Designing a minibinder against the repressor NrdR

An arginine stands amid the hydrophobic side chains at our site on NrdR, a transcriptional repressor from Actinomycetes, offering a binder both a positive charge and a long nonpolar stem. Nothing here is measured in a lab: the structures are computed, and each effect is judged from the predicted interface.

Here is the target: MVKRSGVTEPFSRDKVVVGVRRACQGRPVDEDAFQVLAQQVEESIRSTGCAEIASHEVGLAILGPLRELDEVAYLRFASVYRSFSSVEDFEKEILDLRTARAEEAPAEQ

And here is the starting binder, 92 residues long: SDEFAEEFGLSSKKRRMKARFKRLLKKLLKKYSGLGIPYPEVLSRAEAKAREFIAGNGFDLKKDTEESNANLNFVLKASMVDMVLELRALAQ

In silico complex, binder last:
């Protein structure tokens, strides 16, 4: 599902489900959640009116919903989608994610 | 046994490479966490060893010519994310 370059192809819900399931391996995420997420992505893409879509635009559409679903799965997926070249790229993404969480959820501890 | 291979799109050979890679990452975690080396240097050294292993097995993370290679690429990168998260936890 995750492809390099700007090659366009028809949207495939099944490929989204496969990719998200891989990212969620070992995570406490139900199979039903994969279908819900794929539907969200499909609706987001179809709202643009495009009949074909570049593979990286599909990856971009997955990142937001996946972050809300499971942060570890998000980081795994982002490492491929953004072609991280070093562990420092992973570190920057983890920091940005943790900073956003701290601002959204009041600390209780 | 073949259900796991179909779910992830990995051949038996690539599943064995995955297993060996995860064992390597576990060894790196143990080796470097015990040396008192600053976290950024631990990450750099661990990455260098991980990339050396991948190249030594004839795989190039930047080339994606087949669906099964794309699946292996994902699994290797996801394993590195897991290692980074664990190294961060140990450094805290």
């Amino acid at each position: 599902m995750v492809k390099r370059s700007g090659v366009t192809e028809p949207f495939s819900r099944d490929k989204v489900v496969v990719g998200v399931r891989r990212a969620c391996q070992g995570r406490p995420v139900d199979e039903d959640a994969f279908q819900v997420l794929a539907q969200q992505v499909e609706e987001s893409i179809r709202s643009t009116g495009c009949a074909e879509i570049a593979s990286h635009e599909v990856g971009l559409a997955i990142l937001g919903p996946l972050r809300e679903l499971d942060e570890v799965a998000y980081l795994r997926f982002a490492s491929v989608y953004r072609s991280f070249s070093s562990v420092e790229d992973f570190e920057k993404e983890i920091l940005d994610l943790r900073t956003a969480r701290a601002e959204e959820a009041p600390a209780e501890q | 046994s073949d259900e796991f291979a179909e779910e992830f799109g990995l051949s038996s050979k690539k599943r064995r490479m995955k297993a060996r890679f995860k064992r390597l990452l576990k060894k790196l975690l143990k080796k470097y966490s015990g040396l008192g080396i600053p976290y950024p240097e631990v990450l750099s050294r661990a990455e260098a060893k991980a990339r050396e292993f991948i190249a030594g097995n004839g795989f190039d993370l930047k080339k994606d010519t087949e669906e099964s290679n794309a699946n292996l690429n994902f699994v290797l990168k996801a394993s590195m994310v897991d290692m980074v998260l664990e190294l961060r936890a140990l450094a805290q």

That arginine is the target's Arg76, and the binder's fourth helix lies across it. From this helix, Asp82 forms a salt bridge with it, while Val81 and Leu85 cover neighbouring hydrophobic residues. Each variant is compared with the parent sequence, meaning the best design so far, and mutations are always in the binder.

We begin with Phe8 to Tyr and Ala89 to Arg, and predicted binding is improved. Phe8 rests against the target's Gln25, whereas the tyrosine makes no lasting contact, and neither does position 89 before or after. The contacts leave the gain unexplained. Both mutations enter the parent sequence.

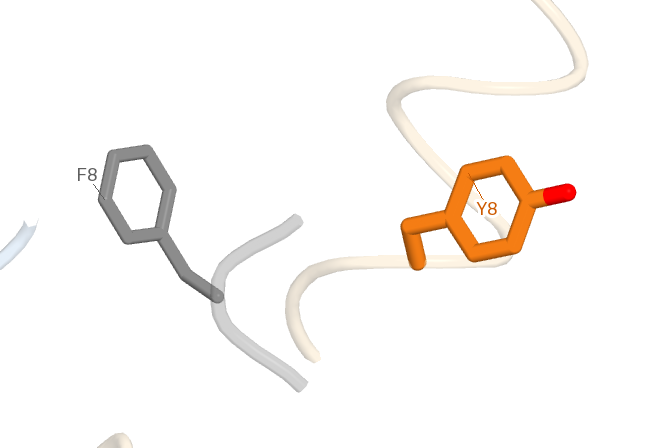
Phe8 to Tyr, overlaid on the new pose with no target residue near enough to draw; close-ups show old side chains in gray, new ones in orange and target residues in blue. Dashes in these pictures mark polar contacts in a single prediction; some don't hold up in repeat predictions, and the text doesn't count them.

Glu52 to Ala with Ser79 to Thr is expected to reduce affinity. Neither position holds on to the target in either form. The binder's Val84 does lose touch with the target's Val87, so the effect may be indirect. We keep the parent sequence.

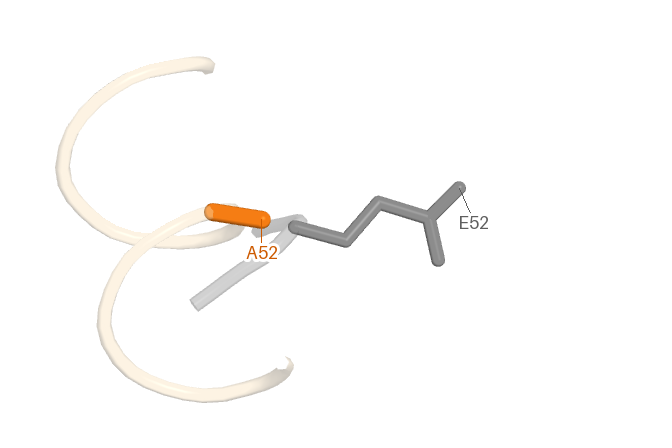
Glu52 to Ala, with no target residue near enough to draw.

With Leu85 to Ile and Arg88 to Lys, the modelled interface deteriorates sharply, and the binder can no longer be placed reliably. In the parent, Leu85 nestles against the target's Val72, Leu75 and Ile94, while Arg88 pairs with the target's Glu91 and leans on Ile94. Both swaps preserve chemical character, so shape and reach may matter here.

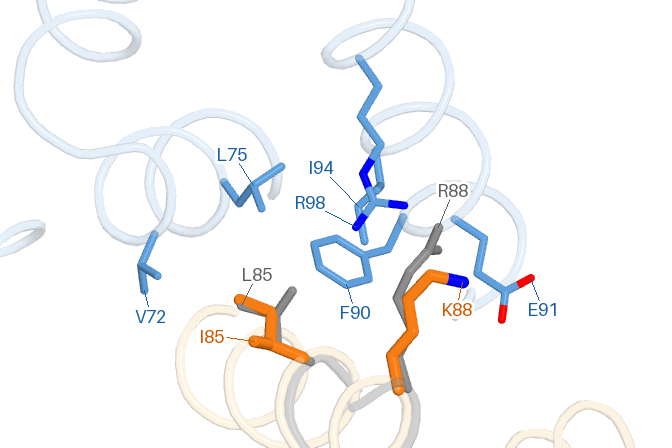
Leu85 to Ile and Arg88 to Lys, with the target's Val72, Leu75, Glu91 and Ile94.

Lys63 to Asp plus Val81 to Pro greatly reduces predicted binding, leaving no dependable pose. Lys63 sits in a loop without lasting target contacts, but Val81 fits against the target's Leu75, Arg76 and Phe90. Proline lacks the backbone hydrogen a helix needs, making it the likelier culprit.

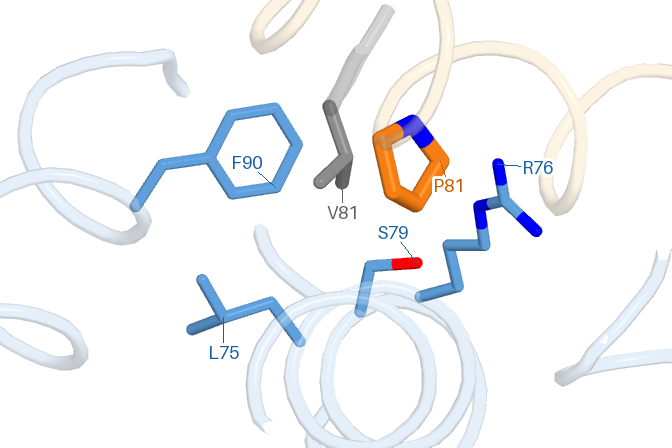
Val81 to Pro on the parent's pose, with the target's Leu75, Arg76 and Phe90.

Thr65 to Tyr and Val81 to Ser are also expected to reduce affinity steeply, and the placement becomes uncertain. Thr65 is another loop residue with no regular partner on the target. Serine, small and polar, would probably cover valine's hydrophobic patch poorly.

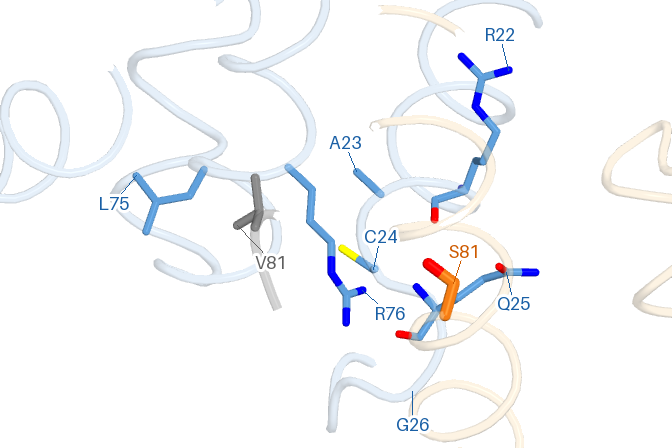
Val81 to Ser on the parent's pose, with target residues including Leu75 and Arg76.

Next come Tyr39 to Arg and Phe74 to Glu, and the modelled interface improves greatly. Phe74 lies against the target's Arg22, Ala23, Arg76 and Val80. Glutamate keeps contact with Arg22 and Val80 and adds a salt bridge to Arg22, plausibly a better match for this positive corner. Tyr39's hydrogen bond to the target's Glu91 disappears, and Arg39 finds no stable partner.

The pose also shifts. The binder's Leu43 and Glu47 give up packing contacts, while its second helix brings Leu24 onto the target's Ser85 and Ser86, and Leu28 onto Val87. We cannot divide the credit between the mutations, and both join the parent sequence.

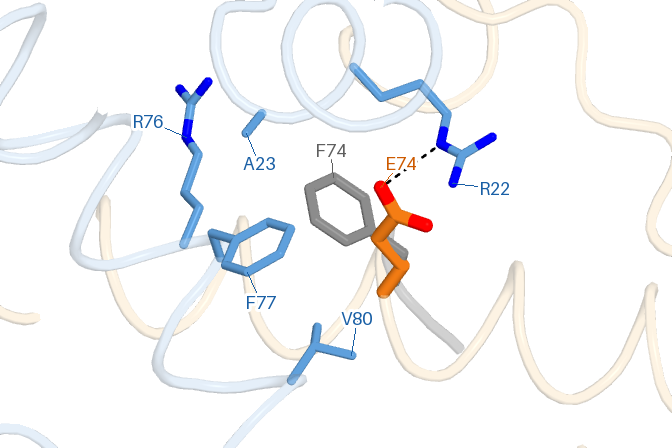
Phe74 to Glu, with the target's Arg22, Ala23, Arg76 and Val80.

For Asn57 to Met with Val81 to Thr, predicted binding falls steeply and no convincing complex forms. Asn57 touches the target's Arg22 in the parent. Threonine has nearly valine's shape but brings a hydroxyl toward the target's Leu75 and Phe90, which may be costly. This pair is dropped.

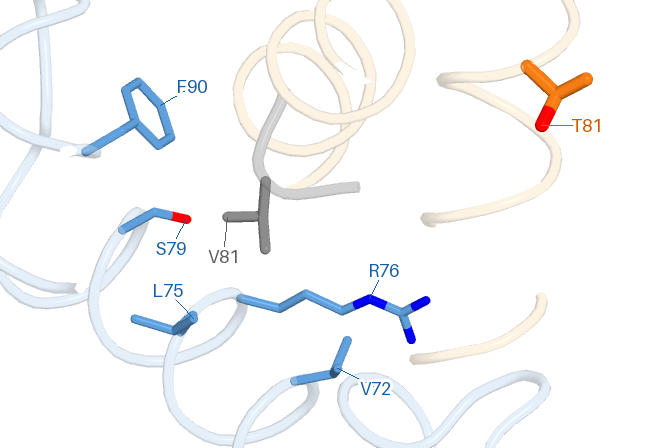
Val81 to Thr on the parent's pose, with the target's Leu75, Arg76 and Phe90.

Lys27 to Trp and Val81 to Met make the modelled interface deteriorate badly, with no trustworthy pose. Lys27 only grazes the target's Val87. Methionine is hydrophobic but longer than valine, so position 81 seems to need compactness as well, although every replacement there has come with a second mutation.

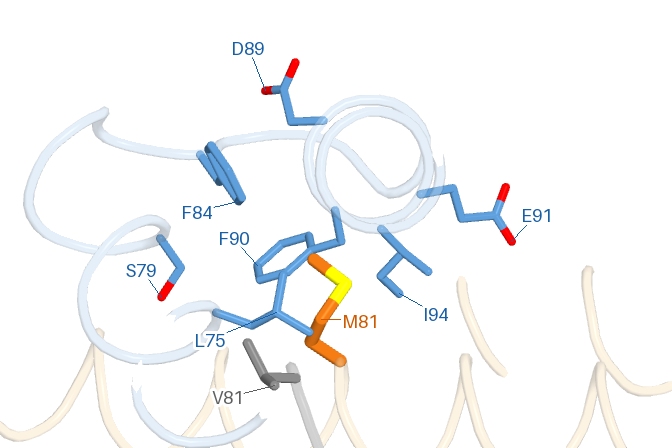
Val81 to Met on the parent's pose, with target residues including Leu75 and Phe90.

Lys31 to Leu with Glu74 to Ala is expected to reduce affinity substantially. Leucine still touches the target's Glu91 but cannot make lysine's salt bridge. Alanine keeps the target's Val80 and loses Arg22. Two charge pairs vanish together, a likely cause, and the binder's Lys77 slips off the target's Ser83 and Phe84.

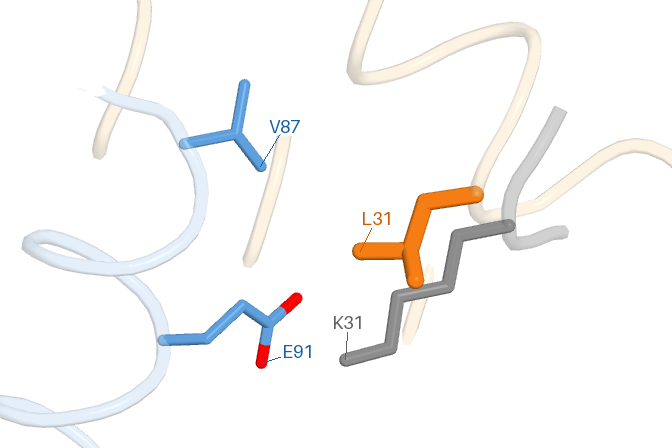
Lys31 to Leu, with the target's Val87 and Glu91.

Gly56 to Gln and Arg88 to Glu leave predicted binding essentially unchanged. Glutamine settles against the target's Gln25, which glycine only brushes. Glu88 turns a likely repulsion with the target's Arg98 into a salt bridge, but gives up contact with Ile94. Elsewhere, the binder's Asn57 gains a hydrogen bond to Gln25 and its Tyr32 loses one to Glu91. Gains and losses may cancel, and the parent sequence stays.

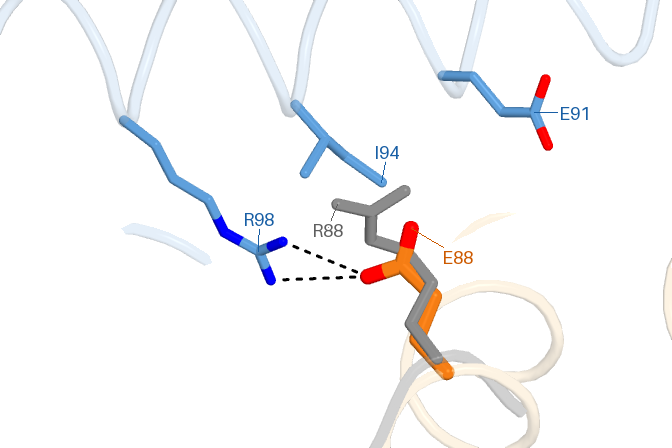
Arg88 to Glu, with the target's Glu91, Ile94 and Arg98.

After Phe53 to Tyr and Asp82 to Phe, predicted binding is greatly reduced and the pose is in doubt. Phe53 lies against the target's Arg22, Gln25 and Arg76, where an added hydroxyl may not fit. Phenylalanine at 82 cannot replace aspartate's salt bridge with Arg76.

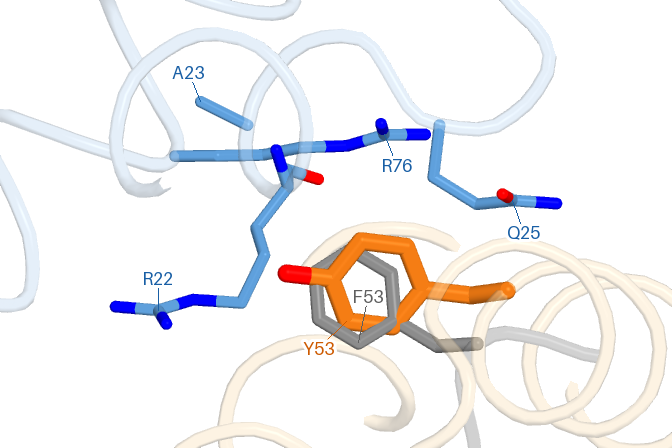
Phe53 to Tyr on the parent's pose, with the target's Arg22, Gln25 and Arg76.

Asn57 to Asp together with Leu85 to Met is expected to reduce affinity severely, again without a reliable placement. An acid beside the target's Arg22 looks attractive, but does not rescue this variant. Methionine, like isoleucine, may fit the target's Val72, Leu75 and Ile94 less well than leucine does.

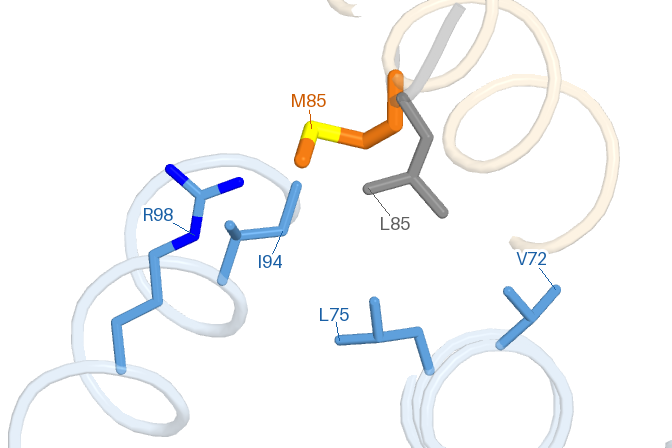
Leu85 to Met on the parent's pose, with the target's Val72, Leu75 and Ile94.

With Tyr32 to Trp and Glu74 to Ala, the modelled interface deteriorates markedly. Tyrosine's hydrogen bond to the target's Glu91 gives way to a glancing contact. Alanine loses the salt bridge to the target's Arg22 and hardly reaches Val80, and the binder's Phe53 and Asn57 leave Arg22 too. Glu74 may help organize that corner, though both alanine variants also disturb a Glu91 contact.

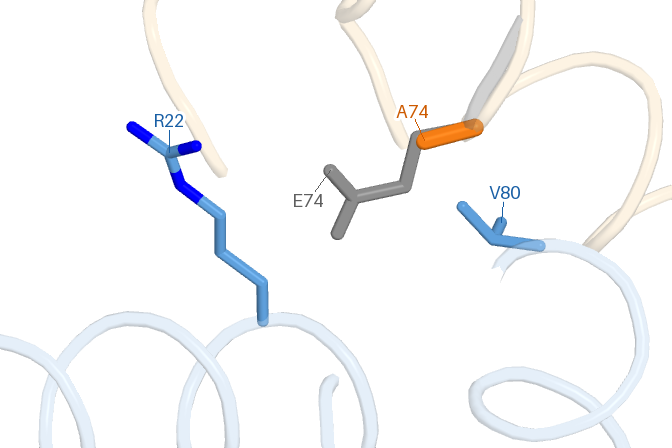
Glu74 to Ala, with the target's Arg22 and Val80.

Lys77 to His and Ala78 to Pro sharply reduce predicted binding, and no clear pose emerges. Lysine stretches along the target's Ser79, Val80, Ser83 and Phe84, a span histidine may not cover. Ala78 sits against the target's Arg76, where proline could distort the binder's helix.

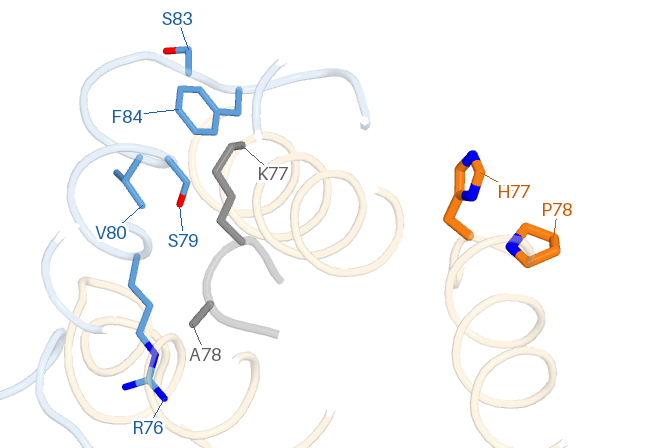
Lys77 to His and Ala78 to Pro on the parent's pose, with the target's Arg76, Ser79, Val80, Ser83 and Phe84.

Leu24 to Trp with Lys31 to Met is expected to reduce affinity greatly, leaving the binder's position unresolved. Tryptophan may be too bulky where leucine meets the target's Ser85 and Ser86. Methionine resembles lysine in shape but lacks the charge that pairs with the target's Glu91.

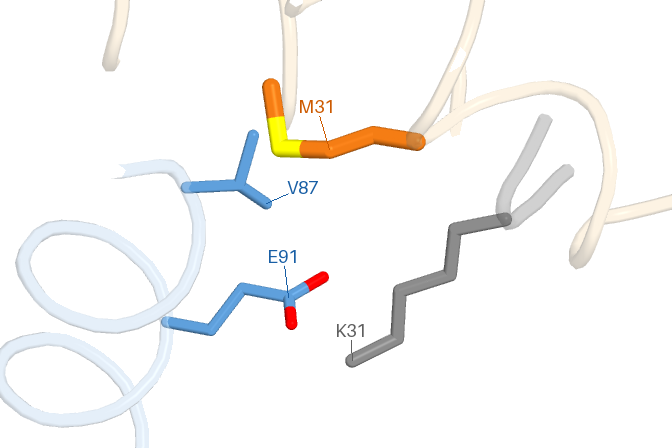
Lys31 to Met on the parent's pose, with the target's Val87 and Glu91.

Leu24 to Met and Leu28 to Ser bring a large deterioration of the modelled interface, with no credible pose. These leucines hold the second helix against the target's Ser85, Ser86 and Val87. Methionine reshapes one contact, and serine probably removes hydrophobic cover from Val87.

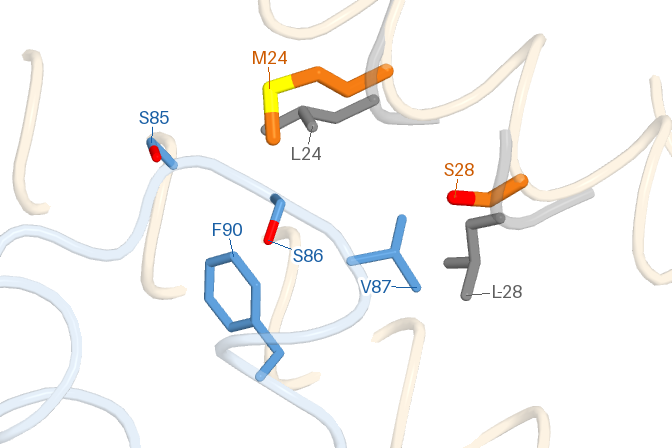
Leu24 to Met and Leu28 to Ser on the parent's pose, with the target's Ser85, Ser86, Val87 and Phe90.

The best design overall therefore carries Phe8 to Tyr, Tyr39 to Arg, Phe74 to Glu and Ala89 to Arg. Its interface is confidently modelled, and predicted binding is much improved over the start.

Its sequence is: SDEFAEEYGLSSKKRRMKARFKRLLKKLLKKYSGLGIPRPEVLSRAEAKAREFIAGNGFDLKKDTEESNANLNEVLKASMVDMVLELRRLAQ

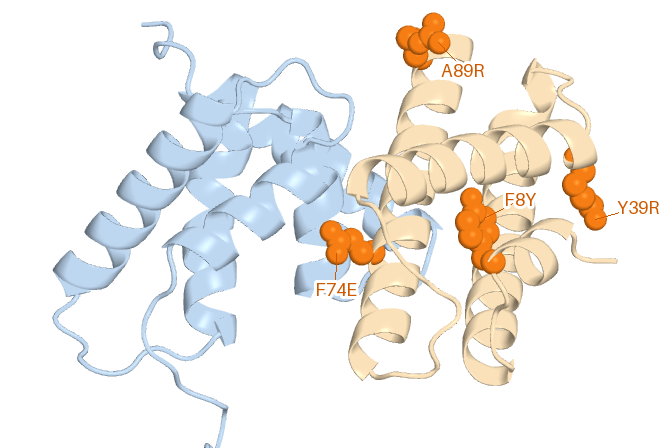
The final complex, with the target in pale blue, the binder in pale orange and side chains that differ from the start as orange spheres.

So what does this target want? With the caution that mutations come in pairs, the predictions favor a closely fitted hydrophobic centre: a compact valine at binder position 81 against the target's Leu75 and Phe90, and leucine at 85 against Val72, Leu75 and Ile94. The binder's Leu24 and Leu28 extend this cover to the target's Ser85 through Val87, while its Phe53 lies against both Arg22 and Arg76.

Around that centre, they favor acids at binder positions 74 and 82 for the target's Arg22 and Arg76, lysine at 31 and tyrosine at 32 for its Glu91, and a long lysine at 77. Position 88 appears open to either charge. They argue against proline in the fourth helix, polar or longer side chains at 81, reshaping the leucines, and trading salt bridges for nonpolar contacts.